# Changing an antibody Fv against a LIM domain protein

The target was a LIM zinc-binding domain-containing protein from Rhabditida.

Target sequence: MPEMRLPSTSVYEEFINARNEIALDIGYVAANIPKRMECHKCSGILERDEMAVIAPKLGESTGWHPACFTCTTCEQLLVDLTYCVKDDQIYCERHYAELHKPRCAACDEVR

Starting Fv, with each chain numbered sequentially: VH: EVQLQQSGAELVKPGASVKLSCKASGYTFNNYVIYWVKQRPGQGPEWIGEIRPETDYVKFNEKFKSKATLTVDKSSSTAYIQLSSLTSEDSAVYYCSSRPLEGEDPQGVDYWGQGTTLTVSS VL: DVVMTQTPKFLLVSAGDRVTITCKASQSIRDNLAWYQQKPGQSPKLLIYYASTRHTGVPDRFTGSGYGTDFTFTISAVQAEDLAVYFCQQRYFGPFTFGGGTKLEIK

Folding the sequences together gives this model.
Amino acid sequence: MPEMRLPSTSVYEEFINARNEIALDIGYVAANIPKRMECHKCSGILERDEMAVIAPKLGESTGWHPACFTCTTCEQLLVDLTYCVKDDQIYCERHYAELHKPRCAACDEVR
Amino acid sequence: EVQLQQSGAELVKPGASVKLSCKASGYTFNNYVIYWVKQRPGQGPEWIGEIRPETDYVKFNEKFKSKATLTVDKSSSTAYIQLSSLTSEDSAVYYCSSRPLEGEDPQGVDYWGQGTTLTVSS
Amino acid sequence: DVVMTQTPKFLLVSAGDRVTITCKASQSIRDNLAWYQQKPGQSPKLLIYYASTRHTGVPDRFTGSGYGTDFTFTISAVQAEDLAVYFCQQRYFGPFTFGGGTKLEIK
Repeated sequence: MPEMRLPSTSVYEEFINARNEIALDIGYVAANIPKRMECHKCSGILERDEMAVIAPKLGESTGWHPACFTCTTCEQLLVDLTYCVKDDQIYCERHYAELHKPRCAACDEVR
Repeated sequence: EVQLQQSGAELVKPGASVKLSCKASGYTFNNYVIYWVKQRPGQGPEWIGEIRPETDYVKFNEKFKSKATLTVDKSSSTAYIQLSSLTSEDSAVYYCSSRPLEGEDPQGVDYWGQGTTLTVSS
Repeated sequence: DVVMTQTPKFLLVSAGDRVTITCKASQSIRDNLAWYQQKPGQSPKLLIYYASTRHTGVPDRFTGSGYGTDFTFTISAVQAEDLAVYFCQQRYFGPFTFGGGTKLEIK
């Protein structure tokens, strides 16, 4: 027989979806950035006439080399340009969610 | 006039830690990135990492991530590098340098400290 | 990391000679290359950035060229005060890696 179910599953899912929708965004490739900028990951140069990934939630003056548009936690390339923002950093959906998951006493005691 | 004044030479034993300083003057401290370079005799320099004073945000060369800790004290306009678990491979001259975050030609502005010699010897 | 391969490692020349130093990047860095001069006992001094732009106050005898992976630094007529180690640095992808250096000595 099934075990105990979480009776507030739909409320929890609505909370997670609302949080993710607020934090979640899609970057874009700018073929011609309006001025030289620093890559937000590696501090390297992005010139006016080159391609850069822009994350609108971090502003139009902050960009990345395409190869540098990676999750801060796992460093995996965000190939679909989907990202979440926390503290001026970008994350994939998975690792953004892990930053905000509640912790319980039993979970903290598990090795 | 911009100056980066580094702390004096250090002679330390293996296994110890050391903290080197770089005091900036002549510019608004928060407007510049401070970065550190290691240079051993007869070898090319190595970029260690950099720190943004306003946010304390640090970017590292992965090679140095477990060796070095970068900090700043904004009230004294001083940047620090702490090197831990010292070995003879850490013997080198360490430079601080700064570049502006903004400006028309930031790659053409590059200020250097005089260097601090670290010797790790038993 | 972008590997910068600098040659030669050592040059012994006479005053007035033309000196050529090369750096090769392991991948394209466009024109994001700097050249430094480091005289004995001194910190590095920026000579050239963006591969070919001379830093303020740098004499005309120092020139740089290149794009992509192959870069050249030239001193058209070496003077005694040019005794130094010269090295390149790429600034396109962090970490900003340096060449191994070229020690220039004057007869």

Nothing was measured here: all structures and binding effects came from computational prediction.

## CDR-L3 and the heavy-chain loops

As a result of heavy-chain p.Gln107Asn and light-chain p.Tyr92Arg, the first candidate gained predicted affinity. Light-chain Tyr92 had lain against target Ile45, Glu50 and His65, hydrogen bonding to Glu50. Arginine formed a salt bridge with that glutamate, kept a backbone hydrogen bond to His65 and added one to the Ile45 backbone. Heavy-chain Asn107 rested on target Ile45, as glutamine had. The charge pairing was a plausible cause, although neither change was tested alone. This candidate became the incumbent, the design on which further changes were made.

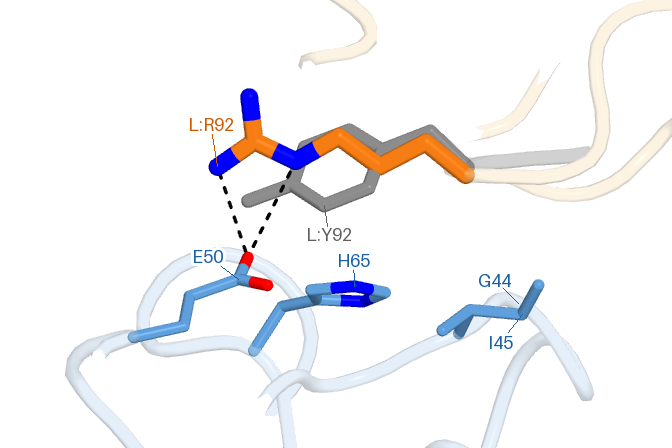
Light-chain p.Tyr92Arg, with the old side chain gray, the new one orange, and target Gly44, Ile45, Glu50 and His65 blue. Only one of the repeated predictions is pictured each time, with dashes for its possible hydrogen bonds; the text counts only contacts that most of the models share.

With heavy-chain p.Lys59Gln, predicted binding went down. In CDR-H2, lysine had lain along target Lys41 and hydrogen bonded to Ser43 and the His40 backbone. Glutamine instead met target Cys42 and the Lys41 backbone. The shorter, neutral side chain seemed a poorer partner for this cluster of oxygen atoms, and lysine stayed.

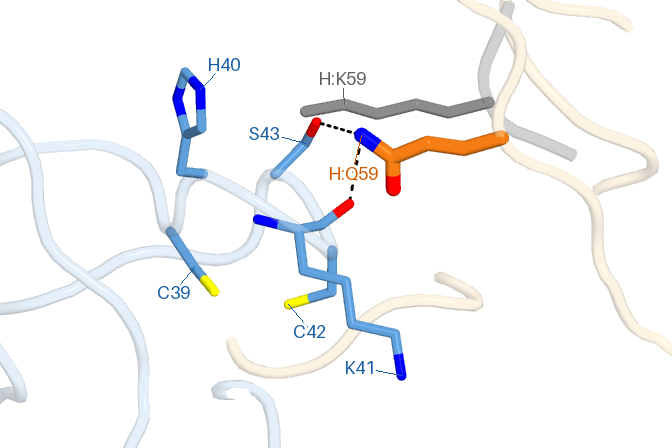
Heavy-chain p.Lys59Gln beside target residues Cys39 to Ser43.

For binding to the target, light-chain p.Arg92Lys with p.Phe96Gln was predicted to be harmful. Lysine preserved the salt bridge to target Glu50 and the backbone bonds. Glutamine exchanged the ring's contact with target Ser43 and Gly44 for a hydrogen bond to the Ser43 backbone, while heavy-chain Tyr57 and Lys59 gained contacts at target His40 and Cys39, respectively. Losing an aromatic cover over the strand may have outweighed these additions. Neither change was kept.

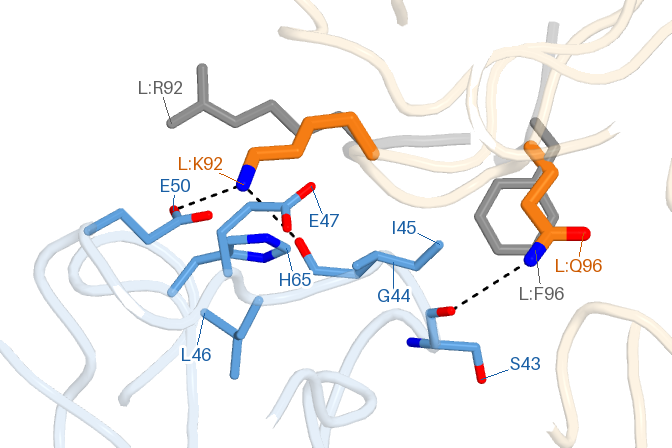
Light-chain p.Arg92Lys and p.Phe96Gln with target Ser43 to Glu47, Glu50 and His65.

The next candidate carried heavy-chain p.Arg99Asn, and the predicted verdict was an impaired binder. Arginine had reached from CDR-H3 to form a salt bridge with target Glu38. Asparagine, short and uncharged, made no lasting contact with the target. As this change came alone, it suggested that the charge pair mattered, and arginine remained.

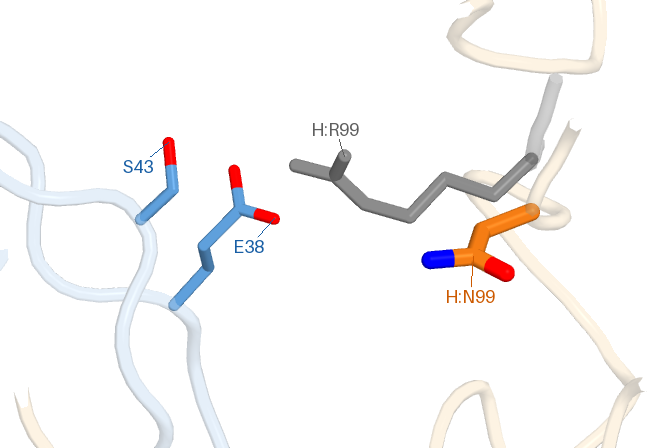
Heavy-chain p.Arg99Asn near target Glu38 and Ser43.

## The light-chain rim and the Ser43–Ile45 strand

Carrying light-chain p.Asn32Ser and p.Gly94Phe, the binder was expected to attach far less firmly. Asn32 had rested against target Ile45, and Gly94 had just grazed target Cys42 and Gly44. The candidate could not be placed reliably, so its new contacts were unknown. A bulky ring in place of glycine might have crowded the target, but the serine could also have contributed. The incumbent stood.

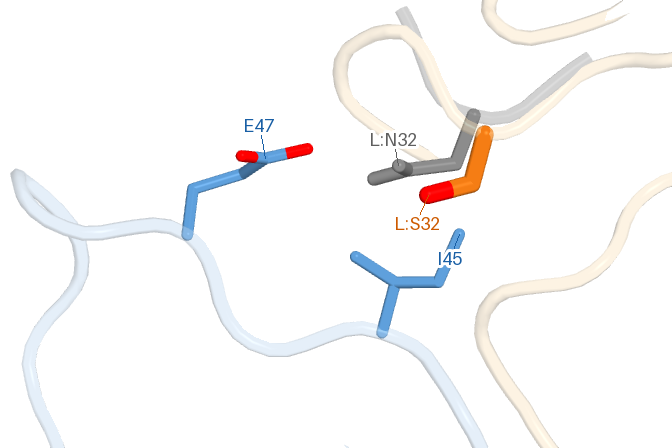
Light-chain p.Asn32Ser laid onto the incumbent's pose, with target Ile45 and Glu47.

As a result of light-chain p.Arg30Ser and p.Tyr50Trp, much predicted affinity was lost. Arg30 had formed salt bridges with target Asp49 and Glu50 and lain against the latter, whereas serine only hydrogen bonded to target Glu47. Tryptophan kept the tyrosine's contact with target Arg36 but lost the hydrogen bond to it and the contact with Ile45. New salt bridges, from heavy-chain Lys59 to target Glu38 and light-chain Asp31 to target Arg36, did not compensate. Reduced coverage at either position could have been responsible, and both changes were dropped.

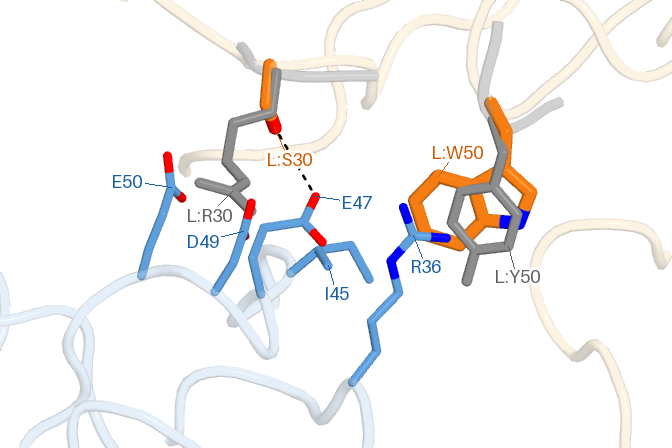
Light-chain p.Arg30Ser and p.Tyr50Trp with target Arg36, Ile45, Glu47, Asp49 and Glu50.

With heavy-chain p.Arg99Lys and light-chain p.Gly94Ser, predicted binding fell steeply. No dependable arrangement of the complex emerged. Lysine retained the charge that had paired with target Glu38, though with less reach, and serine added a side chain beside target Cys42 and Gly44. This candidate could not separate the two effects and was set aside.

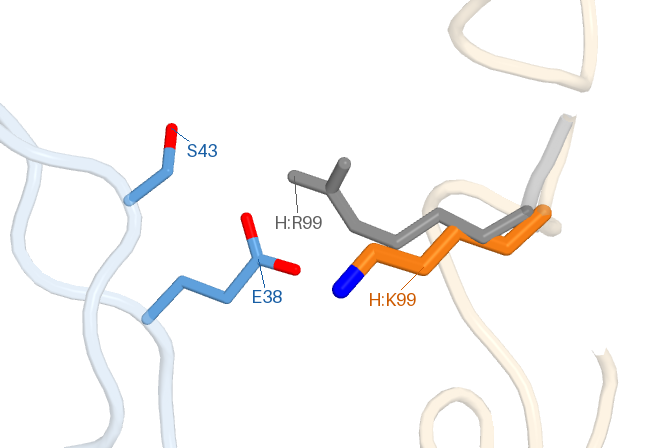
Heavy-chain p.Arg99Lys laid onto the incumbent's pose, with target Glu38 and Ser43.

For binding, heavy-chain p.Arg99Lys together with light-chain p.Arg92Ser and p.Phe96Tyr was computed to be very harmful. The binding geometry was again uncertain. Serine could not reproduce the salt bridge to target Glu50, tyrosine added a hydroxyl to the ring over target Ser43 and Gly44, and lysine altered the partner of target Glu38. Any of these might have contributed, and none was retained.

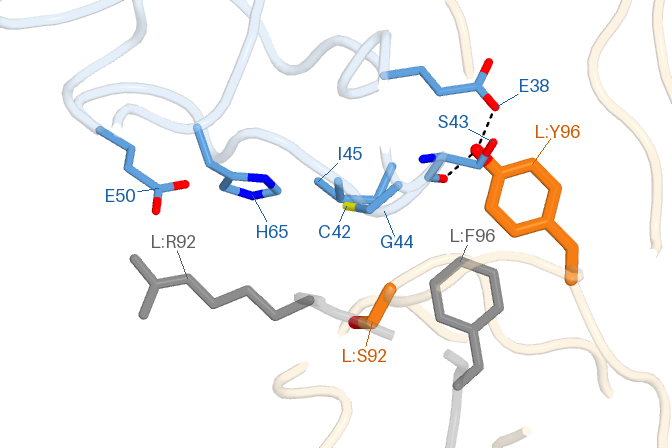
Light-chain p.Arg92Ser and p.Phe96Tyr with target Glu38, Cys42 to Ile45, Glu50 and His65.

Another candidate combined heavy-chain p.Tyr57Thr with light-chain p.Arg91Tyr and p.Arg92Glu. The predicted verdict was a severely impaired binder, with no trustworthy placement. Heavy-chain Tyr57 had leaned on target Gln89, and light-chain Arg91 had held target Ile45 through a backbone hydrogen bond and close contact. Glutamate at light-chain 92 would have faced target Glu50, so repulsion was one likely factor. The incumbent was unchanged.

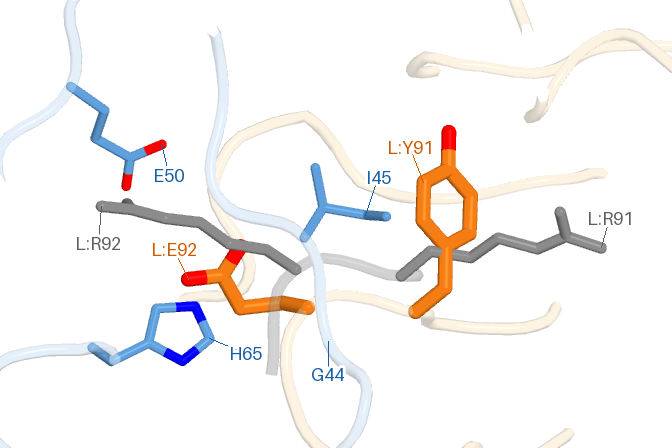
Light-chain p.Arg91Tyr and p.Arg92Glu with target Gly44, Ile45, Glu50 and His65.

Carrying heavy-chain p.Arg99Gln and light-chain p.Arg91Leu and p.Arg92Ile, the binder was predicted to attach much less firmly. Its position on the target was unresolved. The neutral replacements ruled out the salt bridges to target Glu38 and Glu50, and added hydrophobicity near target Ile45 apparently offered no substitute. All three arginines stayed.

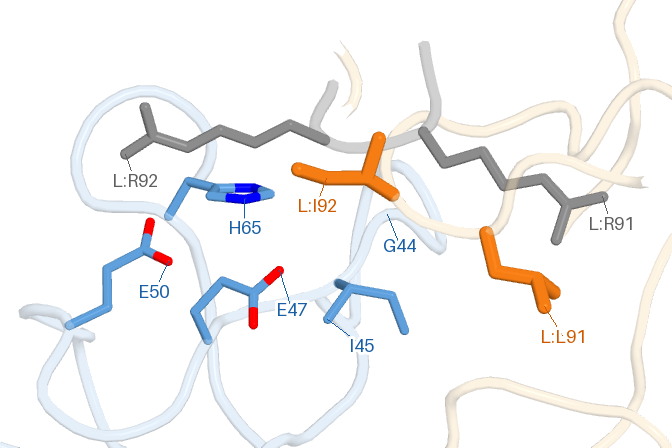
Light-chain p.Arg91Leu and p.Arg92Ile with target Gly44, Ile45, Glu47, Glu50 and His65.

## Around target Arg36, Ile45 and Glu47

As a result of light-chain p.Asp31Arg, predicted affinity was gained. Aspartate in CDR-L1 had sat close to the like charge of target Glu47, and arginine turned that encounter into a salt bridge. Light-chain Arg30 also paired with target Glu47, light-chain Asn32 settled against it, and heavy-chain Asp105 paired with target Arg36. The gain belonged to this single change, probably because attraction replaced repulsion. The candidate became the incumbent.

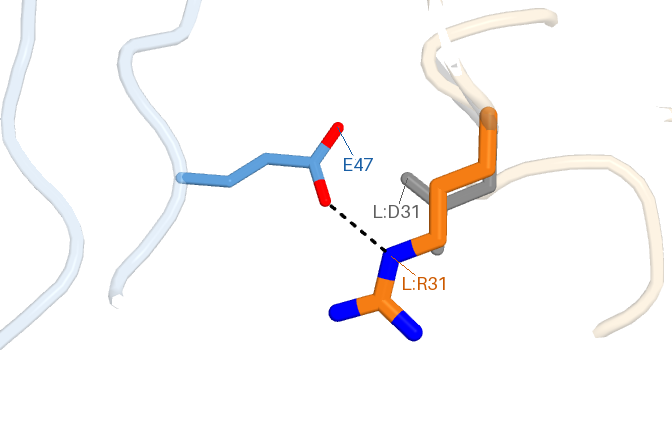
Light-chain p.Asp31Arg beside target Glu47.

With light-chain p.Tyr50Phe, p.Phe93Val and p.Phe96Leu, modelled binding dropped sharply. Valine lost the ring's contact with target His65 and only brushed Cys42 and Gly44, while leucine covered target Ser43 but no longer Gly44. Phe50 met target Arg36 and Ile45, where tyrosine had no persistent contact in this incumbent. Heavy-chain Tyr57 and Lys59 gained contacts around target Glu38 to His40, but Tyr57 lost its hydrogen bond to target Gln89, and light-chain Arg30 let go of target Glu50. Shrinking both CDR-L3 aromatics may have shifted the fit, and the changes were discarded.

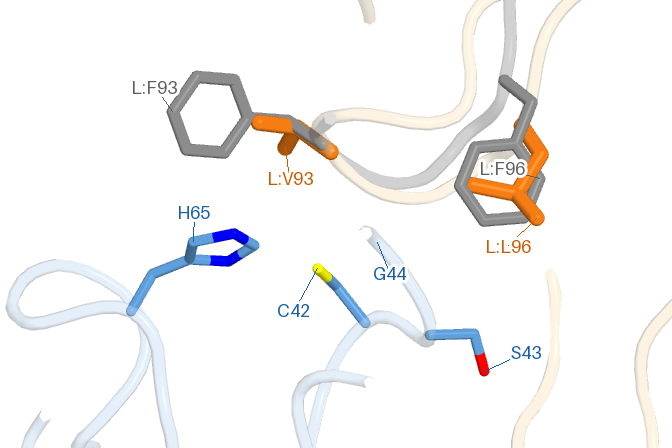
Light-chain p.Phe93Val and p.Phe96Leu with target Cys42, Ser43, Gly44 and His65.

For binding, heavy-chain p.Tyr57Leu and p.Asp105Phe with light-chain p.Arg91Glu were predicted to be harmful. Leucine scarcely reached target Gln89, which tyrosine had both contacted and hydrogen bonded. Phenylalanine traded the salt bridge with target Arg36 for contact with Ile45. Glutamate kept the backbone bond to target Ile45, but it and heavy-chain Asn107 no longer lay against that residue. Light-chain Asn32 left target Glu47, although light-chain Arg30 and Tyr50 gained bonds to target Asp49 and Glu47, respectively. No single loss could be blamed, and the incumbent remained.

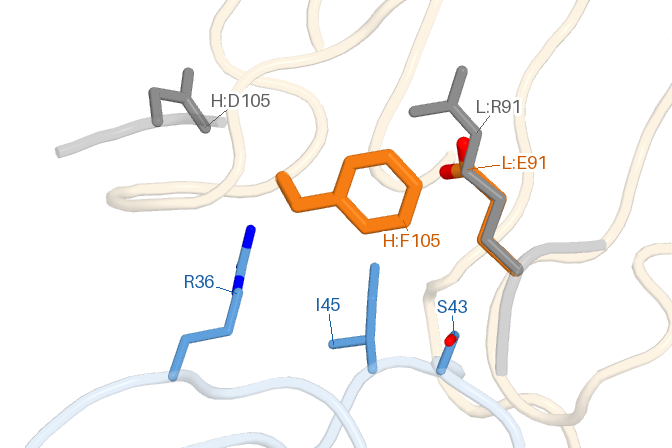
Light-chain p.Arg91Glu and heavy-chain p.Asp105Phe with target Arg36, Ser43 and Ile45.

## Target Cys42 and the Glu47–Glu50 loop

A candidate with light-chain p.Gly94Ser alone received the predicted verdict of a severely impaired binder. Glycine had made only glancing contact with target Cys42 and Gly44, yet with serine the complex could not be modelled convincingly. There may have been no room for a side chain, or CDR-L3 may have needed a backbone shape that favors glycine. This change could therefore have accounted for the earlier loss when it accompanied heavy-chain p.Arg99Lys. Glycine stayed.

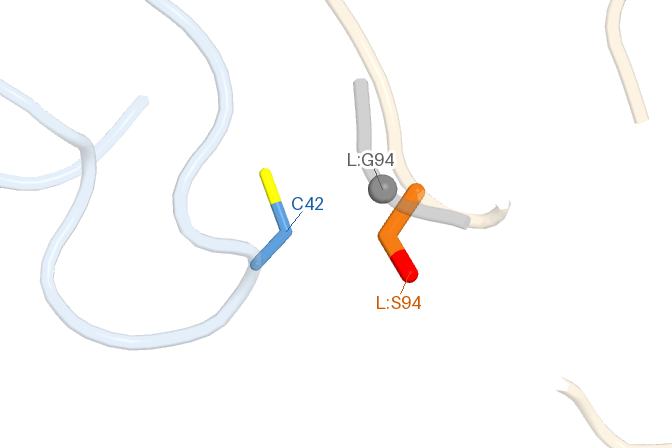
Light-chain p.Gly94Ser beside target Cys42.

Carrying heavy-chain p.Arg99Leu and light-chain p.Gly94Gln, the binder was expected to attach far less firmly. No reliable complex was obtained. Leucine could not form the salt bridge to target Glu38, and glutamine put a side chain where even serine had been poorly tolerated. Both were plausible liabilities, and neither was kept.

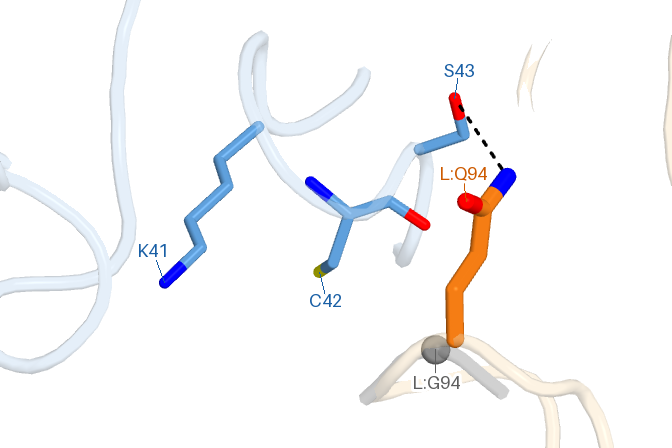
Light-chain p.Gly94Gln with target Lys41, Cys42 and Ser43.

As a result of heavy-chain p.Pro53Val and p.Gly108Ala with light-chain p.Arg30Met, predicted affinity rose. Neither heavy-chain position held a steady contact with the target before or after. Methionine lay against target Glu47 and Glu50 as arginine had, without the salt bridges. Heavy-chain Arg52 and Asp105 lost their salt bridges to target Glu38 and Arg36, respectively. Light-chain Asn32 lost a hydrogen bond to target Glu47, and light-chain Arg31 came near the like charge of target Arg36. The contacts did not explain the gain, which might have involved loop shape. All three changes entered the incumbent.

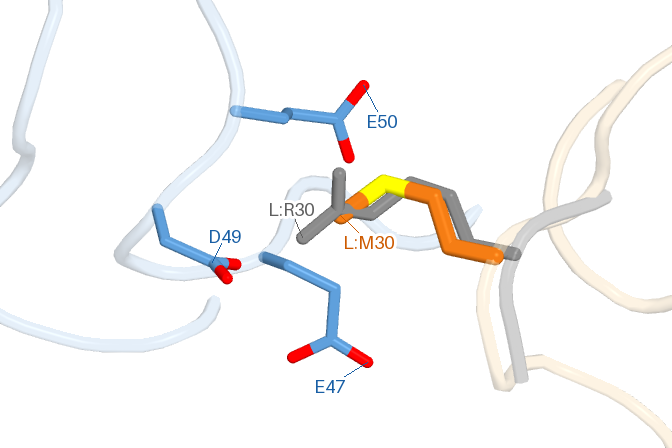
Light-chain p.Arg30Met with target Glu47, Asp49 and Glu50.

With heavy-chain p.Lys59Ser and light-chain p.Gly94Pro and p.Phe96Leu, predicted binding went far down. The candidate had no credible placement. Serine lacked the reach of lysine toward target His40, Lys41 and Ser43, proline constrained the backbone beside target Cys42, and leucine removed the ring over target Ser43 and Gly44. Their shares could not be separated, and the incumbent stood.

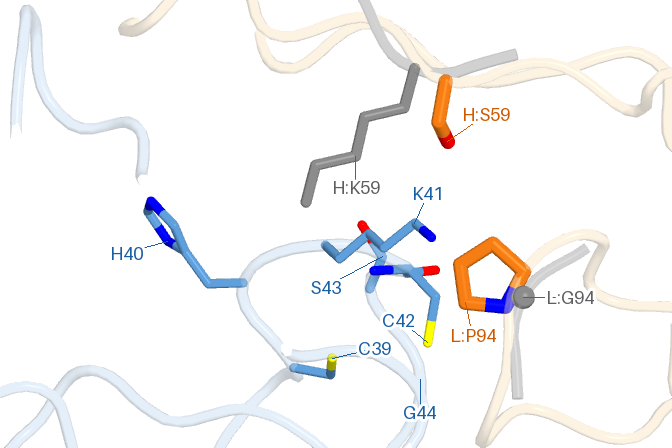
Heavy-chain p.Lys59Ser and light-chain p.Gly94Pro laid onto the incumbent's pose, with target Cys39 to Gly44.

## The whole interface

The best design carried heavy-chain p.Pro53Val, p.Gln107Asn and p.Gly108Ala, and light-chain p.Arg30Met, p.Asp31Arg and p.Tyr92Arg. It was predicted to bind far better than the starting Fv, and its interface was modelled with confidence.

Final sequence: VH: EVQLQQSGAELVKPGASVKLSCKASGYTFNNYVIYWVKQRPGQGPEWIGEIRVETDYVKFNEKFKSKATLTVDKSSSTAYIQLSSLTSEDSAVYYCSSRPLEGEDPNAVDYWGQGTTLTVSS VL: DVVMTQTPKFLLVSAGDRVTITCKASQSIMRNLAWYQQKPGQSPKLLIYYASTRHTGVPDRFTGSGYGTDFTFTISAVQAEDLAVYFCQQRRFGPFTFGGGTKLEIK

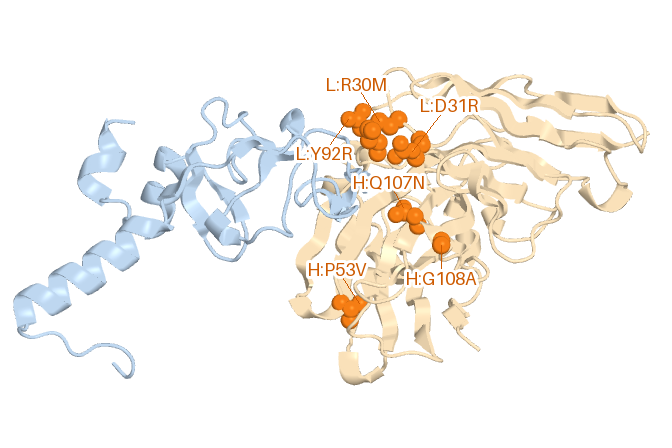
The final complex, with the target pale blue, the binder pale orange and side chains that differ from the start as orange spheres.

## What this target wanted from a binder

The predictions favored long, positive side chains opposite the target's glutamates: heavy-chain Arg99 at Glu38, light-chain Arg31 at Glu47 and light-chain Arg92 at Glu50. Single changes supported the first two, while the third was inferred from combinations. Light-chain position 30 did not require a charge, since methionine covered the same glutamates.

Along the target's Ser43–Ile45 strand, the favored design offered backbone hydrogen bonds from light-chain Arg91 and Arg92, an aromatic cover from light-chain Phe96, and contacts with Ile45 from light-chain Asn32 and heavy-chain Asn107. Heavy-chain Lys59 supplied a long hydrogen-bond donor to target Ser43 and the His40 backbone. Light-chain Phe93 and Tyr50 and heavy-chain Tyr57 set rings against target His65, Arg36 and Gln89, respectively, though none was tested alone.

The predictions argued against acidic residues facing target Glu47 or Glu50, against shorter, neutral replacements at heavy-chain 59 and 99, and, less directly, against shrinking the CDR-L3 phenylalanines. Above all, they favored glycine at light-chain 94: it scarcely contacted the target, yet every candidate that replaced it fared far worse.